Side-chain replacements in a minibinder against a DUF86 domain-containing protein

The target is a DUF86 domain-containing protein from Bifidobacterium, or possibly one domain of it: MNDDREGHGMGIVGERDMMHIVAIMRAMKDAQRFLGDMSLEEFHDDDKTQNAVAMAVARVGEHVKGLSRGFRESEPETEWKAIAGTRDWIVHDYDELDFGRLYHAVKRELPAVIDVLQPYIDSQKGIVVRDAAPFDVPMI

The starting minibinder has 70 residues: MSEELKRIIEEAERVVEEIAEEARRKGKRLPPSFFGVSLLVFSKLLPRSEEKMREILERLKRIKARQAAQ

Predicted starting complex, target first:
Amino acid sequence: MNDDREGHGMGIVGERDMMHIVAIMRAMKDAQRFLGDMSLEEFHDDDKTQNAVAMAVARVGEHVKGLSRGFRESEPETEWKAIAGTRDWIVHDYDELDFGRLYHAVKRELPAVIDVLQPYIDSQKGIVVRDAAPFDVPMI
Amino acid sequence: MSEELKRIIEEAERVVEEIAEEARRKGKRLPPSFFGVSLLVFSKLLPRSEEKMREILERLKRIKARQAAQ
């Protein structure tokens, strides 16, 4: 209701970027969680987990496409364009996807991108996602 | 043509390894730019062309230069 304060830089662009950042972070954490402590050999033999991890990484790419140019320019050390393209490449070439490289990217490389985005999650300025209404899913 | 693309890919792979080795030597995390770019270099499944791979190699060289400046 009070998001139209001009002097605080909390316009629609900032709010939309924040929504994408939250979704990106969730997708990255999902990829890590789905992979868990699975070894590379186990991952190669587990096509369900392969699919789940690939889709999570594709979700990252999809939401990166939604980030504003201004935000991406403010974080220039991240290759946002390359990350945005991963969704199309995973979907387009899934049957030929190199799952060994996907494993390594999730295990060894995602943490640095998470570190770039974590401060935005932690110190949300006026767009703080409130946890006062915990997510309750009735067991159905 | 295929040989030139292979040479560019091999050079990109070497630069990826150099970036990783530098991070280890300095006790630092891999650069955040590494995730998207490394997938492009090592994925045989992604579309590749000489033009695209040269662009990727140039990005890797910039990452390496920035890393060295720290």
């Amino acid at each position: 209701m009070n998001d139209d304060r001009e002097g605080h830089g909390m316009g629609i662009v900032g709010e939309r970027d924040m929504m994408h950042i939250v979704a990106i972070m969730r997708a990255m954490k999902d990829a890590q969680r789905f992979l868990g402590d699975m070894s590379l050999e186990e991952f190669h033999d587990d096509d369900k987990t392969q699919n789940a991890v690939a889709m999570a990484v594709a979700r990252v790419g999809e939401h990166v496409k939604g980030l504003s140019r201004g935000f991406r320019e403010s974080e220039p050390e991240t290759e946002w364009k390359a990350i945005a393209g991963t969704r199309d490449w995973i979907v387009h070439d899934y049957d030929e996807l190199d799952f060994g490289r996907l494993y390594h990217a999730v295990k060894r490389e995602l943490p640095a991108v998470i570190d770039v985005l974590q401060p935005y999650i932690d110190s949300q300025k006026g767009i703080v996602v409130r946890d006062a209404a915990p997510f309750d899913v009735p067991m159905i | 043509m295929s040989e030139e693309l292979k040479r560019i890919i091999e050079e990109a792979e070497r630069v990826v390894e150099e970036i990783a080795e530098e991070a280890r030597r300095k006790g630092k995390r891999l650069p955040p730019s590494f995730f998207g770019v490394s997938l492009l270099v090592f994925s045989k499944l992604l579309p590749r062309s000489e033009e695209k791979m040269r662009e990727i190699l140039e990005r890797l060289k910039r990452i390496k230069a920035r890393q060295a400046a720290q």

The site is largely helical. Target residues Ile83, Ala105, Leu110 and Val113 form a hydrophobic patch, with Thr86 and Trp89 nearby. The target also presents acidic Glu77, Glu79, Asp93, Glu109 and Asp115, and basic Arg101 and Arg108. The binder meets this surface mainly through its second helix and the flanking loops.

All structures and binding effects here are computed predictions, and none was measured. Each design carries replacements in the binder and is compared with the parent, the best sequence up to that point.

1. In p.Arg24Glu + p.Leu30Ala, the original arginine in the first helix has no stable target contact, while the loop leucine rests on target Arg108 and Glu109. The pair is predicted to boost binding, and this design becomes the parent. Glu24 forms a salt bridge with target Arg108, and Ala30 only grazes target Ala112. The new charges are complementary, but neither replacement can be credited separately.

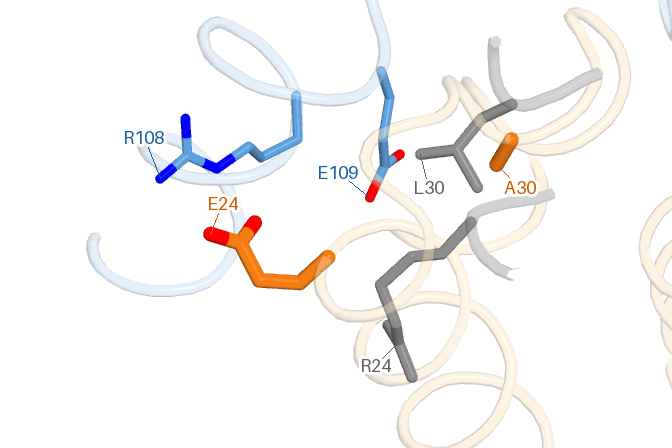
The p.Arg24Glu + p.Leu30Ala replacements near target Arg108 and Glu109, with old side chains gray, new ones orange and target residues blue. The close-ups each come from a single predicted structure, whose polar contacts are dashed; a bond that most other predictions lack is treated as absent in the text.

2. The replacement p.Leu45Ser alters a loop residue that lies against target His92 and Asp93 and hydrogen-bonds to the latter through its backbone. Predicted binding is essentially unchanged, so the parent stays. Ser45 hydrogen-bonds to target Asp93, a polar contact that may offset the lost packing.

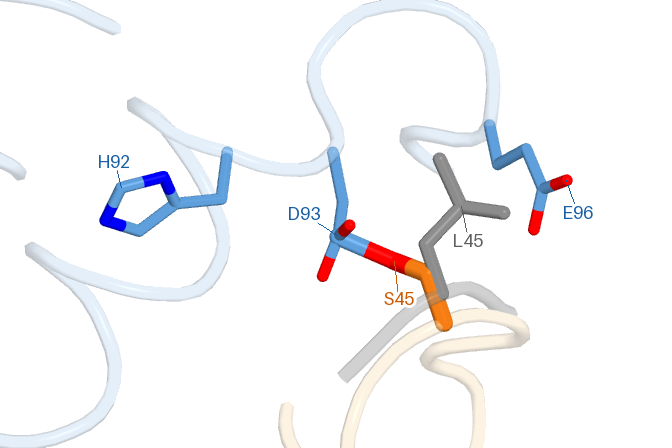
The p.Leu45Ser replacement beside target His92, Asp93 and Glu96.

3. In p.Leu39Met + p.Ser43Lys, the second-helix leucine contacts target Thr86, Trp89, Arg101 and Ala105, and the loop serine touches target Trp89 and hydrogen-bonds to target Asp93. This combination is predicted to diminish binding and is set aside. Met39 keeps only the Thr86 and Trp89 contacts, and Lys43 only the Trp89 contact. Binder Lys44 also loses its backbone bond to target Asp93, so weaker hydrogen bonding there may contribute.

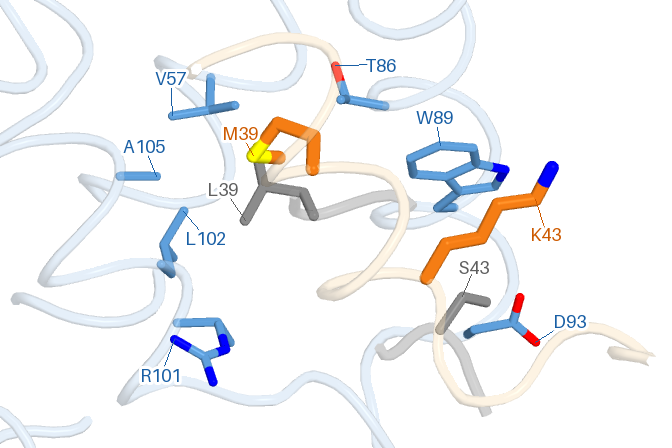
The p.Leu39Met + p.Ser43Lys replacements among target Thr86, Trp89, Asp93, Arg101 and Ala105.

4. The replacement p.Val37Leu lengthens a second-helix side chain that touches target Ala82. It is predicted to boost binding and is carried forward. Leu37 reaches target Glu79, and binder Ser38 gains contact with target Arg101. The longer side chain probably covers this part of the surface better.

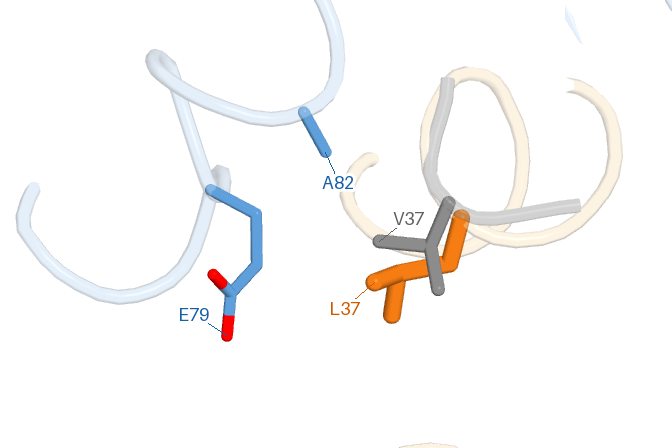
The p.Val37Leu replacement with target Glu79 and Ala82.

5. In p.Leu40Lys, the original leucine sits in the second helix against target Ala82 and Gly85. Binding is predicted to diminish sharply, and the parent stands. No reliable bound arrangement emerges. A plausible reason is that these small target residues offer nothing to compensate a partly buried charge.

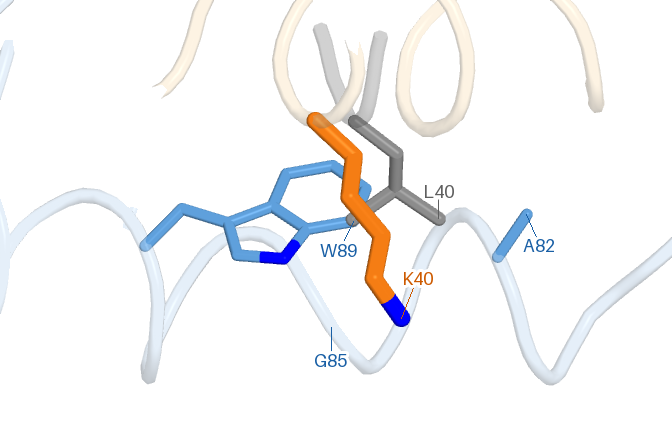
The p.Leu40Lys replacement near target Ala82, Gly85 and Trp89.

6. The pair p.Pro32Val + p.Gly36Ile alters the loop before the second helix. The proline contacts target Thr78, Ala112, Val113 and Val116, while the glycine skims target Ala82, Ile83 and Thr86. Together the replacements are predicted to diminish binding greatly, and neither is kept. The binder cannot be placed with confidence. Lost rigidity at position 32, crowding at position 36, or both could be responsible.

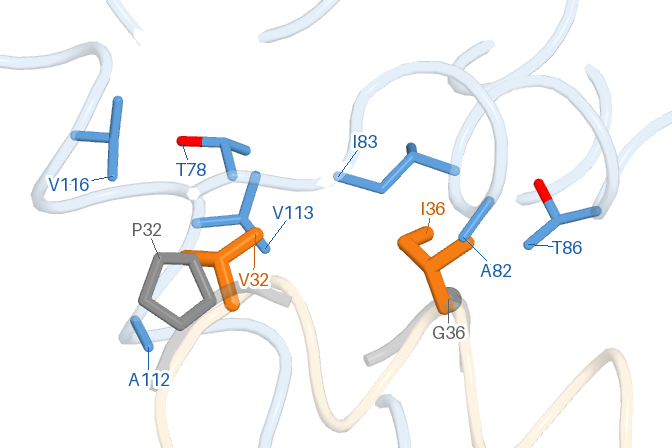
The p.Pro32Val + p.Gly36Ile design overlaid on the parent's pose, with target Thr78, Ala82, Ile83 and Val113.

7. In p.Phe34Arg + p.Leu45Val, both residues belong to loops, the phenylalanine touching target Glu109 and the leucine target His92 and Asp93. Predicted binding diminishes steeply, leaving the parent in place. The modelled complex is too uncertain to give contacts. Arginine might in principle pair with glutamate, but losing the aromatic ring or introducing the shorter, beta-branched valine may cost more.

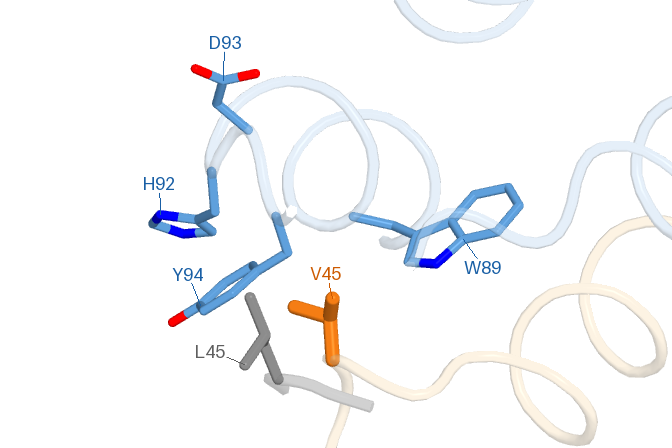
The p.Leu45Val replacement with target Trp89, His92, Asp93 and Tyr94.

8. The pair p.Phe35Leu + p.Phe42Tyr replaces two aromatic residues. Loop residue Phe35 nestles among target Ile83, Ala105, Glu109, Leu110 and Val113, and second-helix Phe42 meets target Asp98 and Arg101. The prediction is for greatly diminished binding, so both are discarded. No dependable pose results. Leucine may underfill the hydrophobic patch, although an effect of the tyrosine hydroxyl cannot be excluded.

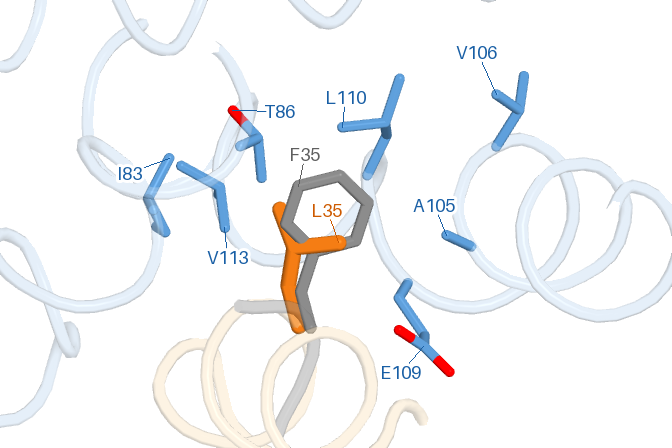
The p.Phe35Leu replacement among target Ile83, Ala105, Glu109, Leu110 and Val113.

9. In p.Ala30Leu + p.Leu45Ser, the outgoing alanine brushes target Ala112, and the outgoing leucine lies on target His92 and Asp93. These replacements are predicted to boost binding, giving a new parent. The restored Leu30 rests on target Arg108. Ser45 touches target His92, hydrogen-bonds to its backbone, and bonds to target Asp93 through both side chain and backbone. Serine alone was neutral in design 2, which suggests a role for Leu30 or the combination, though that earlier parent also lacked Leu37.

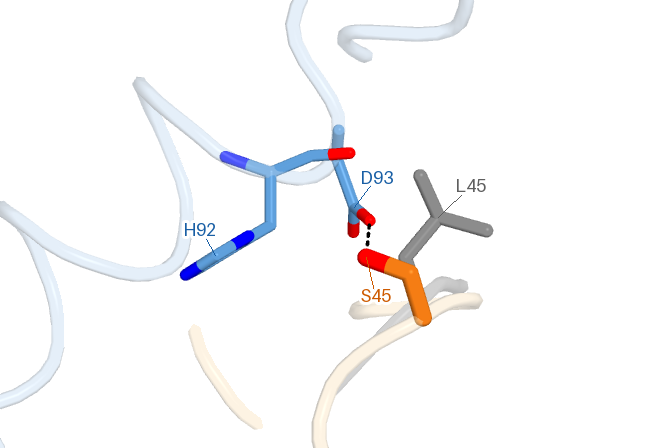
The p.Leu45Ser replacement beside target His92 and Asp93.

10. The replacement p.Ser33Lys affects a loop residue whose backbone hydrogen-bonds to the backbone of target Glu77. It is predicted to diminish binding and is not adopted. Lys33 contacts target Glu77 and Glu79 and forms a salt bridge with the former, but the backbone bond disappears. A flexible charge pair may be a poor substitute for a bond that positions the loop.

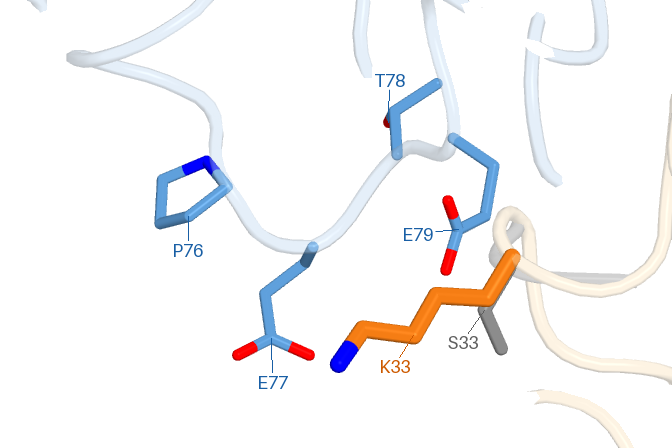
The p.Ser33Lys replacement near target Pro76, Glu77, Thr78 and Glu79.

11. With p.Glu24Lys, the first-helix residue that pairs with target Arg108 reverses its charge. Predicted binding holds about level, and the parent keeps Glu24. Lys24 finds no lasting partner on the target, which implies that the salt bridge contributes little in this setting.

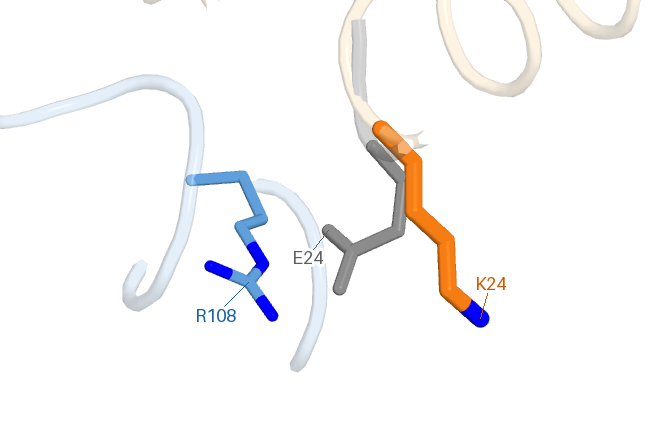
The p.Glu24Lys replacement with target Arg108.

12. In p.Phe34Val + p.Phe35Ile, the first loop phenylalanine touches target Glu109 and the second occupies the hydrophobic patch. The pair is predicted to diminish binding severely and is dropped. The binder's position is left uncertain. Smaller, beta-branched side chains probably cannot reproduce the packing of the rings, though the two effects are not separated.

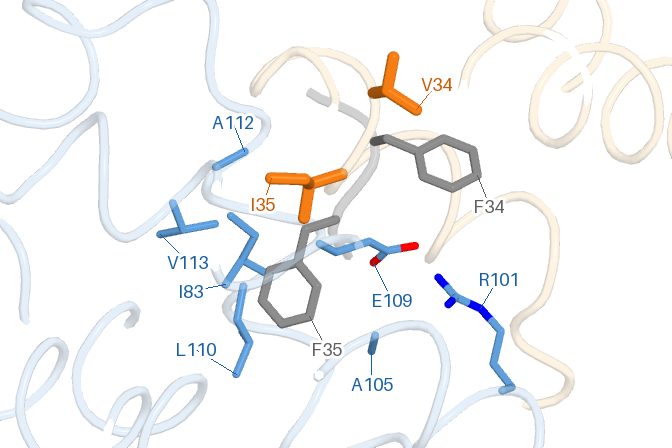
The p.Phe34Val + p.Phe35Ile replacements among target Ile83, Ala105, Glu109 and Val113.

13. The pair p.Ser33Thr + p.Phe35Gly changes the serine bonded to the backbone of target Glu77 and the phenylalanine in the hydrophobic patch. Computed binding is far diminished, and the parent is retained. No trustworthy interface is obtained. Glycine would leave the patch empty and loosen the loop, and threonine's extra methyl group could add a penalty of its own.

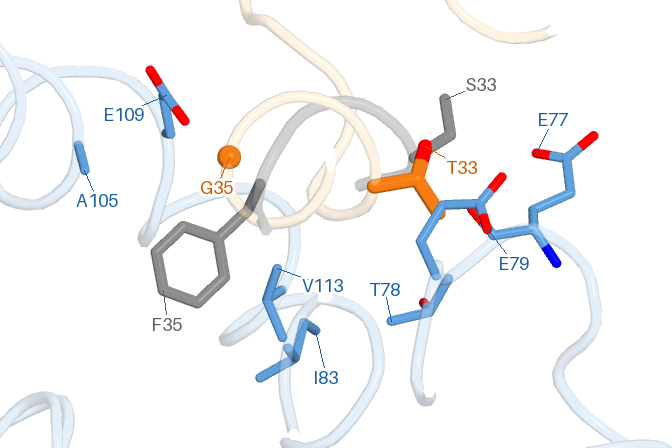
The p.Ser33Thr + p.Phe35Gly design overlaid on the parent's pose, with target Glu77, Ile83, Ala105 and Val113.

14. In p.Arg29Lys + p.Phe35Trp, the loop arginine touches target Pro111 and forms a salt bridge with target Asp115, while the phenylalanine fills the hydrophobic patch. Binding is predicted to diminish greatly, so neither replacement is kept. Lys29 preserves both contacts. Trp35 reaches target Val57 and Val60 but leaves target Val113, as does binder Pro32. Binder Ser38 switches its hydrogen bond from target Glu109 to target Arg101, which binder Leu39 no longer touches. The larger ring may displace its neighbors, although it is not tested alone.

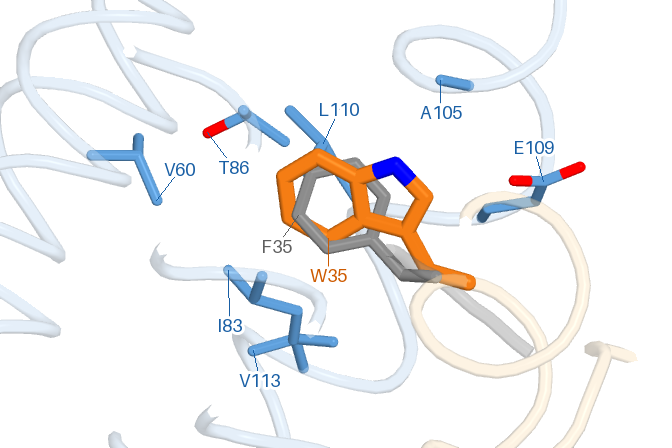
The p.Phe35Trp replacement among target Val60, Ile83, Ala105, Leu110 and Val113.

15. The pair p.Leu30Pro + p.Gly36Trp replaces a loop leucine lying on target Arg108 and the glycine close to target Ala82, Ile83 and Thr86. It is predicted to diminish binding sharply, and the parent stays. The model settles on no convincing complex. Proline may distort the loop, and tryptophan may not fit where the backbone approaches the target.

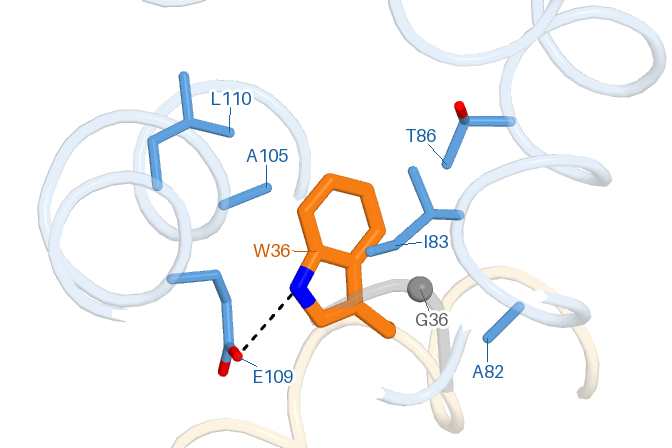
The p.Gly36Trp replacement near target Ala82, Ile83, Thr86 and Ala105.

16. The replacement p.Pro31Asp removes a loop proline that makes only glancing contact with target Ala112. Predicted binding diminishes, so the proline is retained. Asp31 makes the same light contact, but other binder residues shift. Ser33 trades its bond with target Glu77 for one with the backbone of target Glu79, Leu37 leaves target Glu79, and Leu40 leaves target Ala82. The proline therefore seems to act by shaping the loop.

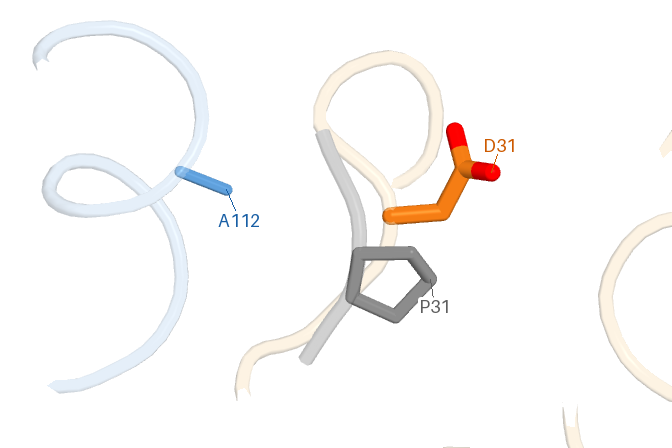
The p.Pro31Asp replacement beside target Ala112.

17. In p.Leu39Ala, the original second-helix leucine spans target Thr86, Trp89, Arg101 and Ala105. No appreciable change in binding is predicted, and the parent remains. Ala39 touches only target Trp89, while binder Phe35 picks up target Thr86. That adjustment may partly compensate, but the contacts do not fully explain the tolerance.

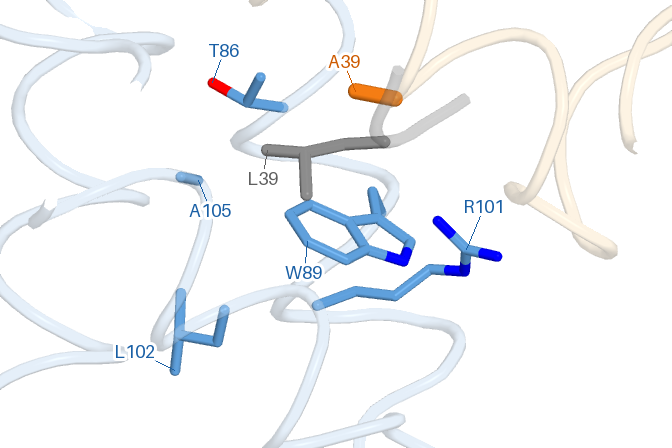
The p.Leu39Ala replacement with target Thr86, Trp89, Arg101 and Ala105.

The best sequence overall is design 9, which differs from the start by p.Arg24Glu + p.Val37Leu + p.Leu45Ser. Together these are predicted to boost binding greatly, and the interface is modelled with confidence.

The final sequence is: MSEELKRIIEEAERVVEEIAEEAERKGKRLPPSFFGLSLLVFSKSLPRSEEKMREILERLKRIKARQAAQ

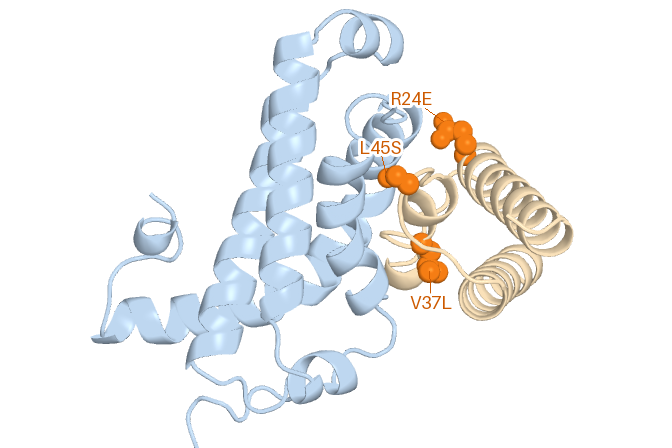
The whole final complex, with the target pale blue, the binder pale orange and side chains that differ from the start as orange spheres.

The predictions favor a binder that presents Phe35 to the target's hydrophobic patch from a well-shaped loop. Every design replacing that ring, with something smaller or larger, fares far worse, although each carries a second replacement. Pro31 and the backbone-bonded Ser33 are supported by single replacements, whereas the case for Pro32, aromatic Phe34 and small Gly36 rests on pairs. In the second helix, the predictions favor leucine at position 37, against target Glu79 and Ala82, and at position 40, against target Ala82 and Gly85.

Around this core, the favored binder hydrogen-bonds to target Asp93 through Ser43, the Lys44 backbone and Ser45, lays Leu30 on target Arg108, and pairs Arg29 and Arg59 with target Asp115 and Glu79, respectively. Charge at binder position 24 and a full-sized leucine at position 39 appear less important. The predictions argue against lysine at positions 33 and 40, loss of the loop prolines and, probably, added bulk at position 36.